# Designing a binder against GumB

The target is GumB from Novosphingobium, possibly a single domain of it.

Target sequence: MKSSHLLVALSAGLMLSGCAGKLYDHLPTGAAAYRIAPSIDQAVSPTKYTINPGDELSFAVFDEPDLAIPKVVVDDAGNVQLPLVGSVHVAELSPAEASHEISLLYGKRYLKDPQVTLSVTTPVPHMASVEGEVNQAGAFVIGQDTTLLSVIAMAHSTTKIASLTEVVIFRTRDGQRMAGRFNLSRIRAGIDPDPQILAGDDVVVGLSHGKSLYRDFIQAAPLFNVFYRL

Starting binder sequence: SDKEERAEALVEIAKNSDSIQERIEALEQMMAMIQDDKDNYQESAEEEVAQSDKKESKKRIMQQFLDVFDSVYEMIQKHKEAAEAQ

All structures and outcomes described here come from computational prediction, and none has been measured in an experiment.

## Round 1: Y41I

Problem: What happens when isoleucine replaces Y41 in the binder's second helix?

Solution: The substitution is predicted to be deleterious, and the starting design remains the incumbent. Y41 lies against target D216 and F217 and hydrogen-bonds to the backbone of L213. With isoleucine, the binder cannot be placed reliably, perhaps because a short, branched side chain cannot cover the same surface.

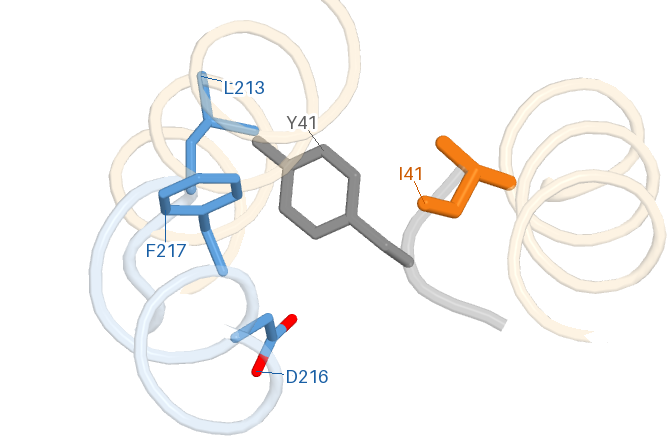
Y41I, overlaid on the earlier pose near target L213, D216 and F217, with the old side chain in gray, the new one in orange and target residues in blue. In every panel, a dashed line is a polar contact in that particular model; the description keeps to bonds found in a majority of the models.

## Round 2: E12D and Y41F

Problem: How does the binder fare with a shorter acid in helix 1 and phenylalanine at position 41?

Solution: Predicted binding is improved, and this variant becomes the incumbent. F41 gives up the hydrogen bond but touches target L213, D216 and F217, suggesting that the ring matters more than the hydroxyl. Neither E12 nor D12 makes lasting contact with the target. Binder I34 gains target L223, and binder M75 trades target Y228 for L230. Position 41 is the likelier contributor, though its effect is not isolated.

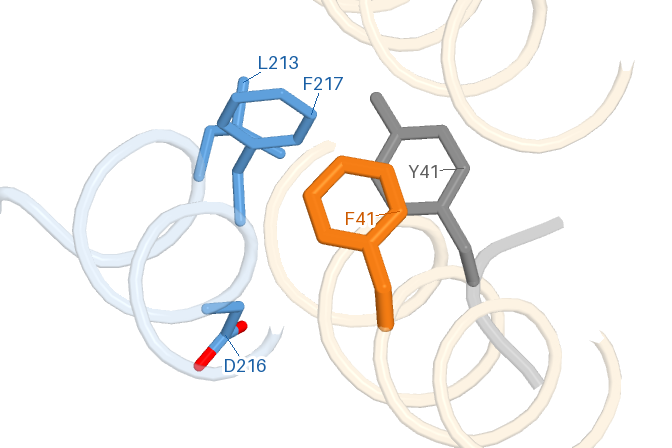
Y41F beside target L213, D216 and F217.

## Round 3: H79K

Problem: Can lysine stand in for H79, late in the binder's third helix?

Solution: Predicted binding is sharply reduced, so H79 stays. The histidine rests against target L230, whereas the lysine variant has no dependable placement. A compact ring may suit that leucine better than a flexible, charged chain.

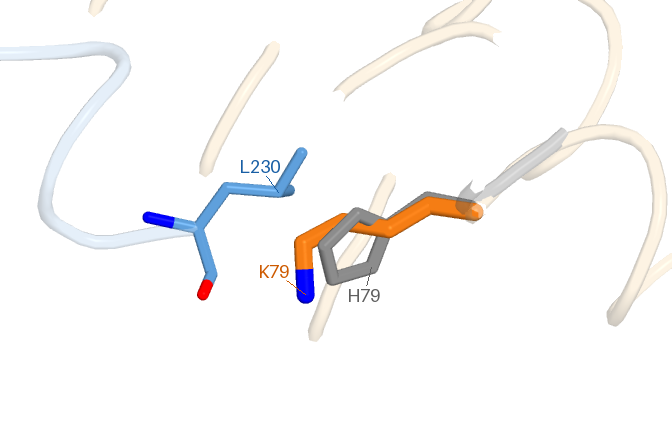
H79K, overlaid on the earlier pose near target L230.

## Round 4: Q64K and I76L

Problem: What follows from adding a positive charge and exchanging isoleucine for leucine, both in helix 3?

Solution: The pair is predicted to be beneficial, and both substitutions are kept. Q64 touches target F170 and D202 and hydrogen-bonds to R177 and D202. K64 loses the bond to R177 but forms a salt bridge with D202, and its chain touches both F170 and V204. L76 meets target F227 just as I76 does, while binder L27 and M75 lose target L230. The lysine's added contacts are a plausible cause, but the leucine may also contribute.

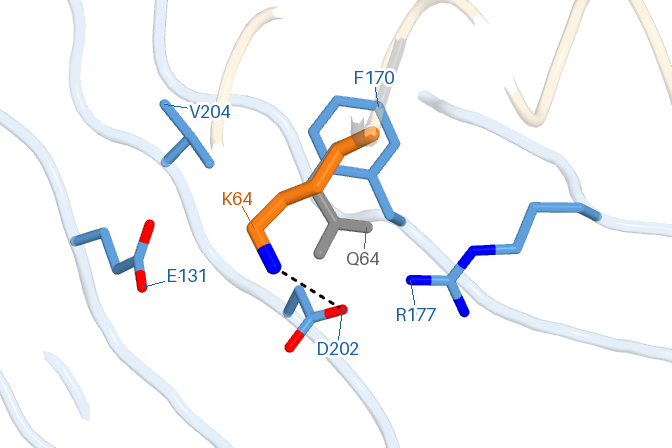
Q64K among target E131, F170, R177, D202 and V204.

## Round 5: E4W

Problem: What does tryptophan do near the start of helix 1?

Solution: It reduces predicted binding and is discarded. E4 only grazes target P222 and V226. W4 settles against both, but binder V11 loses target L230. Extra contact at this edge may come at the expense of the fit farther along the helix.

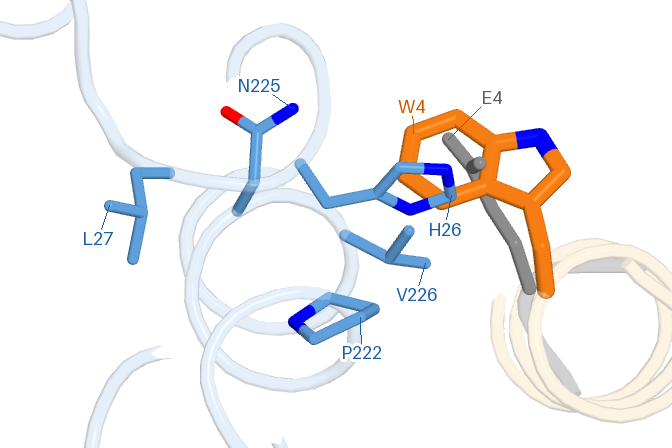
E4W near target P222, N225 and V226.

## Round 6: D36E

Problem: Does lengthening an acidic side chain in helix 2 matter?

Solution: The substitution is predicted to be neutral, and the incumbent keeps D36. Neither residue engages the target consistently, so preserving the charge while adding one carbon probably leaves the interface undisturbed.

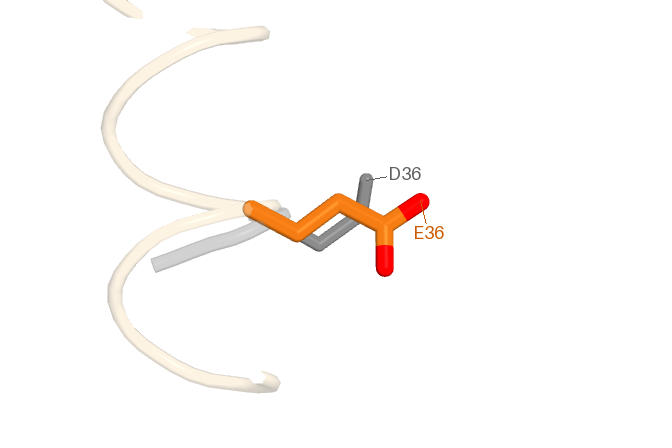
D36E, with no target residue near enough to show.

## Round 7: E4M and F41Y

Problem: How does methionine at position 4 combine with a return to tyrosine at 41?

Solution: The combination is predicted to be deleterious, and neither substitution is retained. M4 contacts target P222, L223 and V226 more fully than glutamate, and Y41 recovers its hydrogen bond to the target's L213 backbone. Binder K58 also gains L213. However, binder A7 loses target V226, V11 loses target L230, and S71 loses a backbone hydrogen bond to target Q176. These losses may outweigh the gains, and either substitution could be responsible.

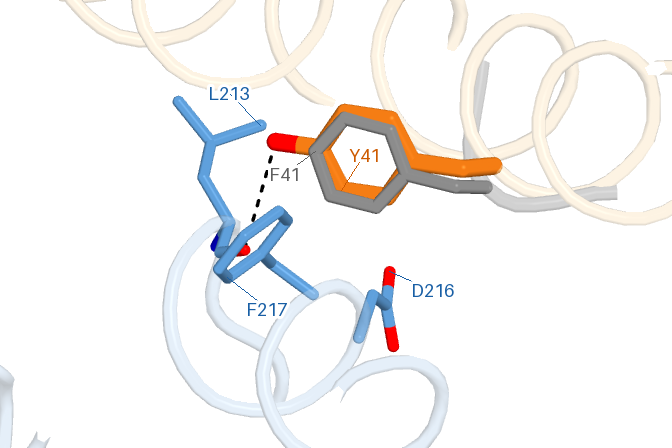
F41Y beside target L213, D216 and F217.

## Round 8: K64L and F65L

Problem: What is the effect of two neighboring leucines in helix 3?

Solution: Predicted binding is greatly reduced, and the incumbent stands. K64 pairs with target D202, while F65 nestles among target F170, L213, Y214 and F217. The double variant has no trustworthy pose. Losing a large ring from this aromatic cluster could be costly, but the charge disappears at the same time.

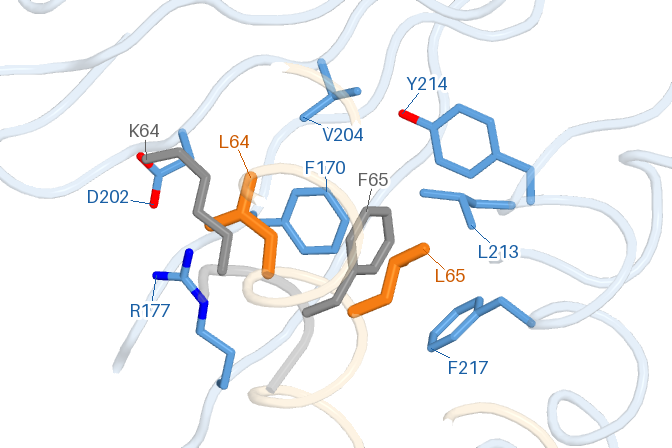
K64L and F65L with target F170, D202, L213, Y214 and F217.

## Round 9: I61F and H79V

Problem: How does helix 3 respond to a larger residue at 61 and a smaller one at 79?

Solution: These substitutions are predicted to be strongly deleterious and are dropped. In the incumbent, I61 fits against target V204 and L213, and H79 against L230. The variant's position on the target is uncertain. Phenylalanine might crowd its site, or valine might lack histidine's reach.

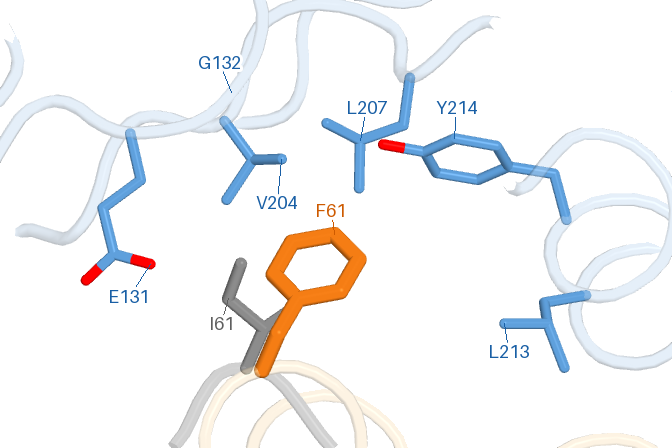
I61F near target V204, L207, L213 and Y214.

## Round 10: F41R and V68A

Problem: What results from arginine in helix 2 together with alanine in helix 3?

Solution: Predicted binding is much reduced, so both are rejected. F41 covers target L213, D216 and F217, while V68 touches target F170, F217 and F224. No reliable arrangement emerges for the variant. Arginine could in principle pair with D216, but the two substitutions remove nonpolar surface around F217, which may matter more.

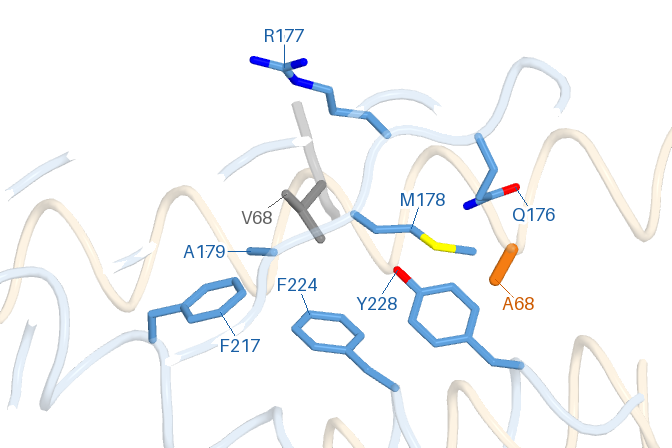
V68A, overlaid on the earlier pose near target R177, F217 and F224.

## Round 11: S71N

Problem: Can asparagine replace another polar residue, S71 of helix 3?

Solution: The exchange is predicted to be highly deleterious, and serine stays. S71 hydrogen-bonds to target Q176 and to the backbone of R177. N71 still touches both, but bonds instead to the target's G175 backbone. Serine's small size seems to allow a geometry along this strand that the longer amide cannot reproduce.

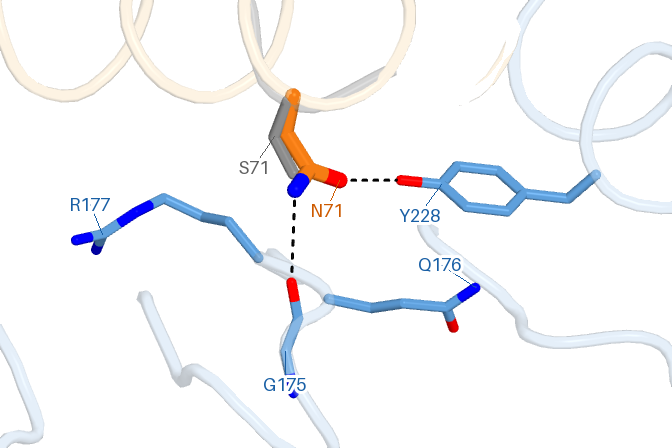
S71N beside target G175, Q176 and R177.

## Round 12: M30A and F41R

Problem: How does arginine at 41 fare alongside alanine at 30, also in helix 2?

Solution: Predicted binding is severely reduced, and the incumbent is retained. M30 reaches target F227, which alanine is probably too short to do, and the F41 ring leaves its site beside target L213 and F217. The complex cannot be modelled with confidence. Arginine is shared with round 10, making it a suspect, but neither round tests it alone.

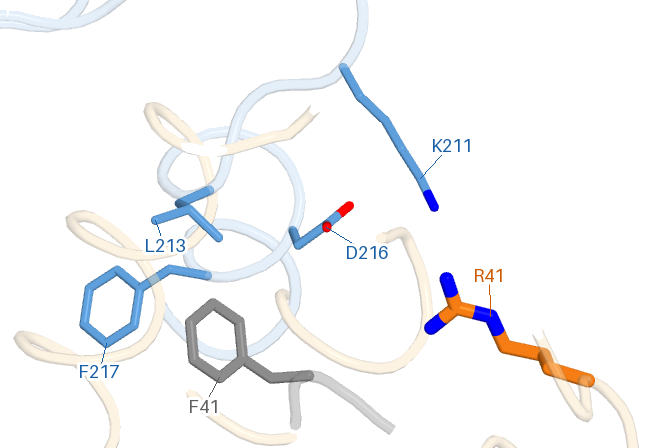
F41R, overlaid on the earlier pose near target K211, L213, D216 and F217.

## Round 13: K64I

Problem: What happens when isoleucine alone replaces the binder's K64?

Solution: Predicted binding is essentially unchanged, and K64 remains. I64 forfeits the salt bridge with target D202 but still touches F170, D202 and V204, and adds E131. Binder K58 gains target L213, while binder D37 loses target A220 and S71 loses its hydrogen bonds to target Q176. The charge thus appears dispensable, which shifts suspicion in round 8 toward F65L, although leucine and isoleucine need not behave alike.

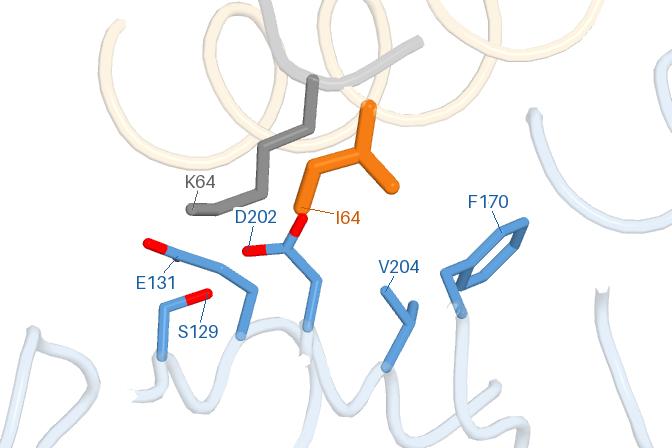
K64I among target E131, F170, D202 and V204.

## Round 14: V11M

Problem: What does a longer nonpolar side chain do at position 11 of helix 1?

Solution: Methionine improves predicted binding and joins the incumbent. V11 touches target V226, F227 and L230; M11 keeps V226 and L230 and exchanges F227 for R229. Binder K3 gains a hydrogen bond to the target's Q219 backbone, and binder D37 and M75 gain target L223 and L230, respectively. Binder K15 loses its bond to the target's R229 backbone. The flexible methionine may let the binder settle more closely around the end of the target helix.

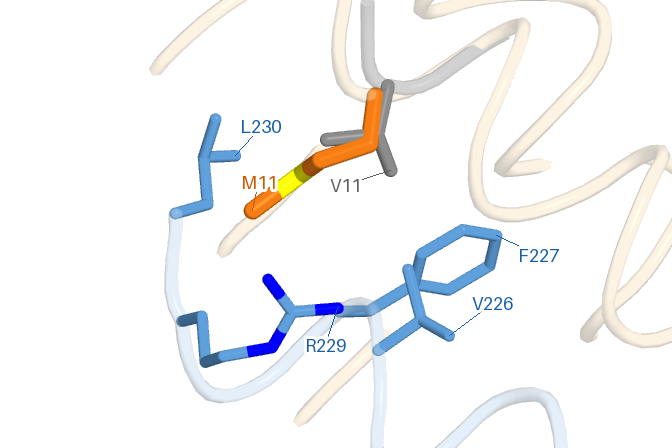
V11M beside target V226, F227, R229 and L230.

## Round 15: A7W and F69A

Problem: What comes of adding a ring in helix 1 while removing one from helix 3?

Solution: The pair is predicted to be very deleterious and is set aside. A7 sits against target V226 and F227, whereas W7 touches V226 and P222 and hydrogen-bonds to the P222 backbone. A69 keeps target F217 but loses the contacts F69 makes with A220 and F224. The binder shifts, with its K3 and E8 losing contacts and its K64 approaching the similarly charged target R177. Bulk at 7, a cavity at 69, or both could drive the movement.

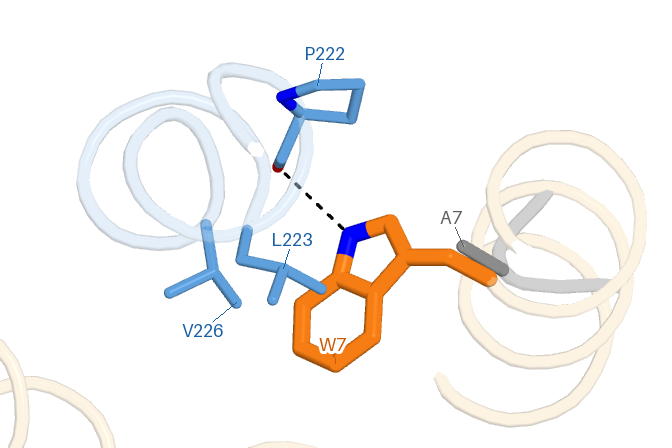
A7W near target P222, L223 and V226, with the old binder overlaid on the new pose.

## Round 16: K15F

Problem: How does phenylalanine compare with K15 in helix 1?

Solution: Predicted binding is reduced by a wide margin, so lysine is kept. K15 lies against target L230, seemingly a good partner for a nonpolar ring. Yet the variant binds in a different modelled orientation, with F15 against target G210 and K211. An exposed ring may favor this competing arrangement.

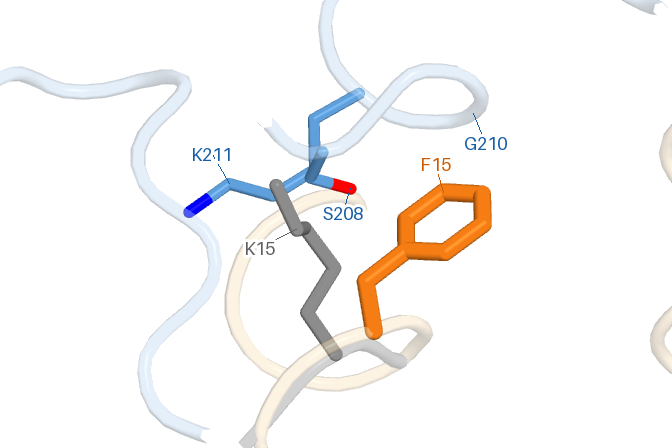
K15F near target S208, G210 and K211, with the old binder overlaid on the new pose.

## Round 17: E4L

Problem: What is the effect of leucine at binder position 4?

Solution: Leucine is predicted to be strongly deleterious, and E4 stays. Both side chains merely brush target P222 and V226. Binder K3 loses its bond to target Q219 and D37 loses target L223, while binder K15 regains the target's R229 backbone and M75 gains target F227. These modest changes do not explain so large a decline.

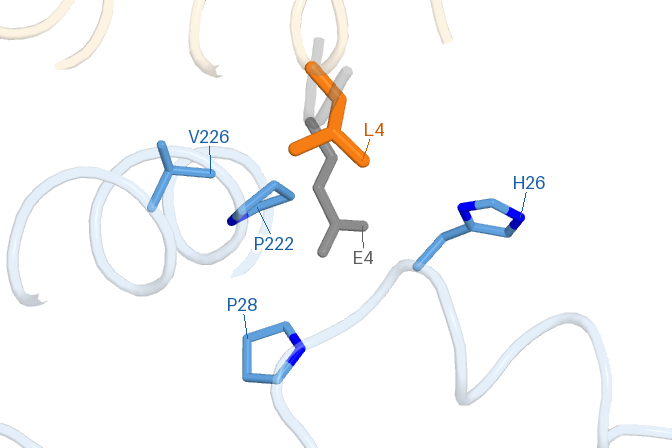
E4L near target H26, P28, P222 and V226.

## Round 18: K58I and F69R

Problem: What happens when helix 3 loses a positive charge at 58 and gains one at 69?

Solution: Predicted binding is drastically reduced, and neither substitution is adopted. K58 has only glancing contact with target L213, whereas F69 lies among target F217, A220 and F224. The variant's placement is unresolved. Forcing a charge into that nonpolar patch is the likelier cause, though K58I is not tested separately.

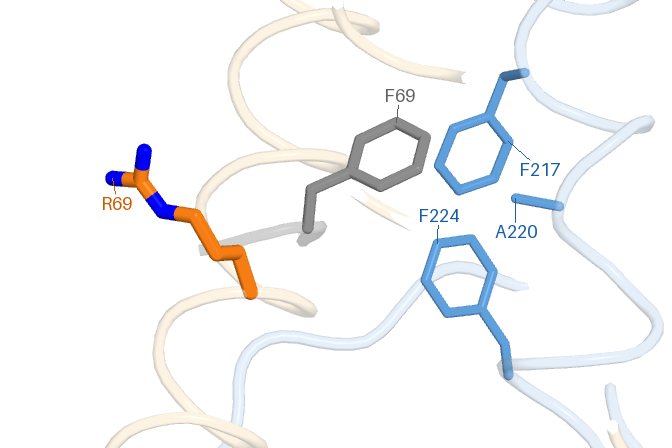
F69R, overlaid on the earlier pose near target F217, A220 and F224.

## What the predictions favor

The best design comes from round 14 and carries V11M, E12D, Y41F, Q64K and I76L. Its predicted binding is greatly improved over the start, and its interface is modelled with confidence.

Final binder sequence: SDKEERAEALMDIAKNSDSIQERIEALEQMMAMIQDDKDNFQESAEEEVAQSDKKESKKRIMQKFLDVFDSVYEMLQKHKEAAEAQ

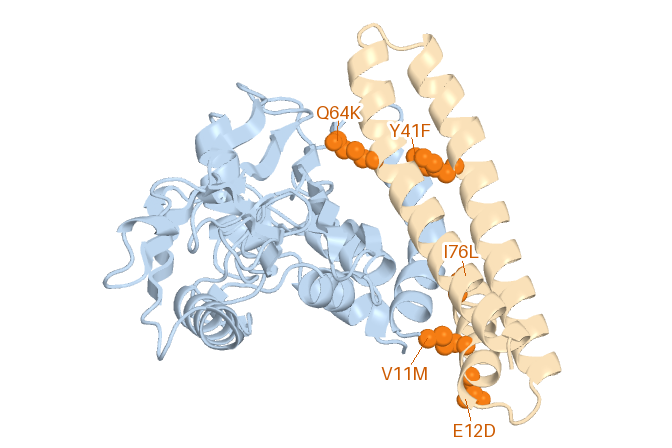
The final complex, with the target in pale blue, the binder in pale orange and the side chains that differ from the start as orange spheres.

The predictions favor a largely nonpolar surface along the target's helical residues from L213 to R229 and the adjoining L230. Binder F41, F65 and F69 surround target F217 with aromatic rings, supported by aliphatic I61 and V68. Binder M30, I34, V72 and L76 meet target F227, while flexible M11 and the H79 ring meet target L230. Apart from positions 11, 41 and 79, support for these choices comes from contacts or paired substitutions.

Beside the target's strands, the predictions favor a small hydrogen-bonding serine at binder position 71. Position 64 accepts either isoleucine or a lysine that pairs with target E131 and D202.

The changes to avoid are nonpolar replacements for binder E4, phenylalanine at 15, isoleucine at 41, asparagine at 71 and lysine at 79. With less certainty, the predictions also disfavor bulk at 7 and 61, and shrinking or charging the binder's central nonpolar residues.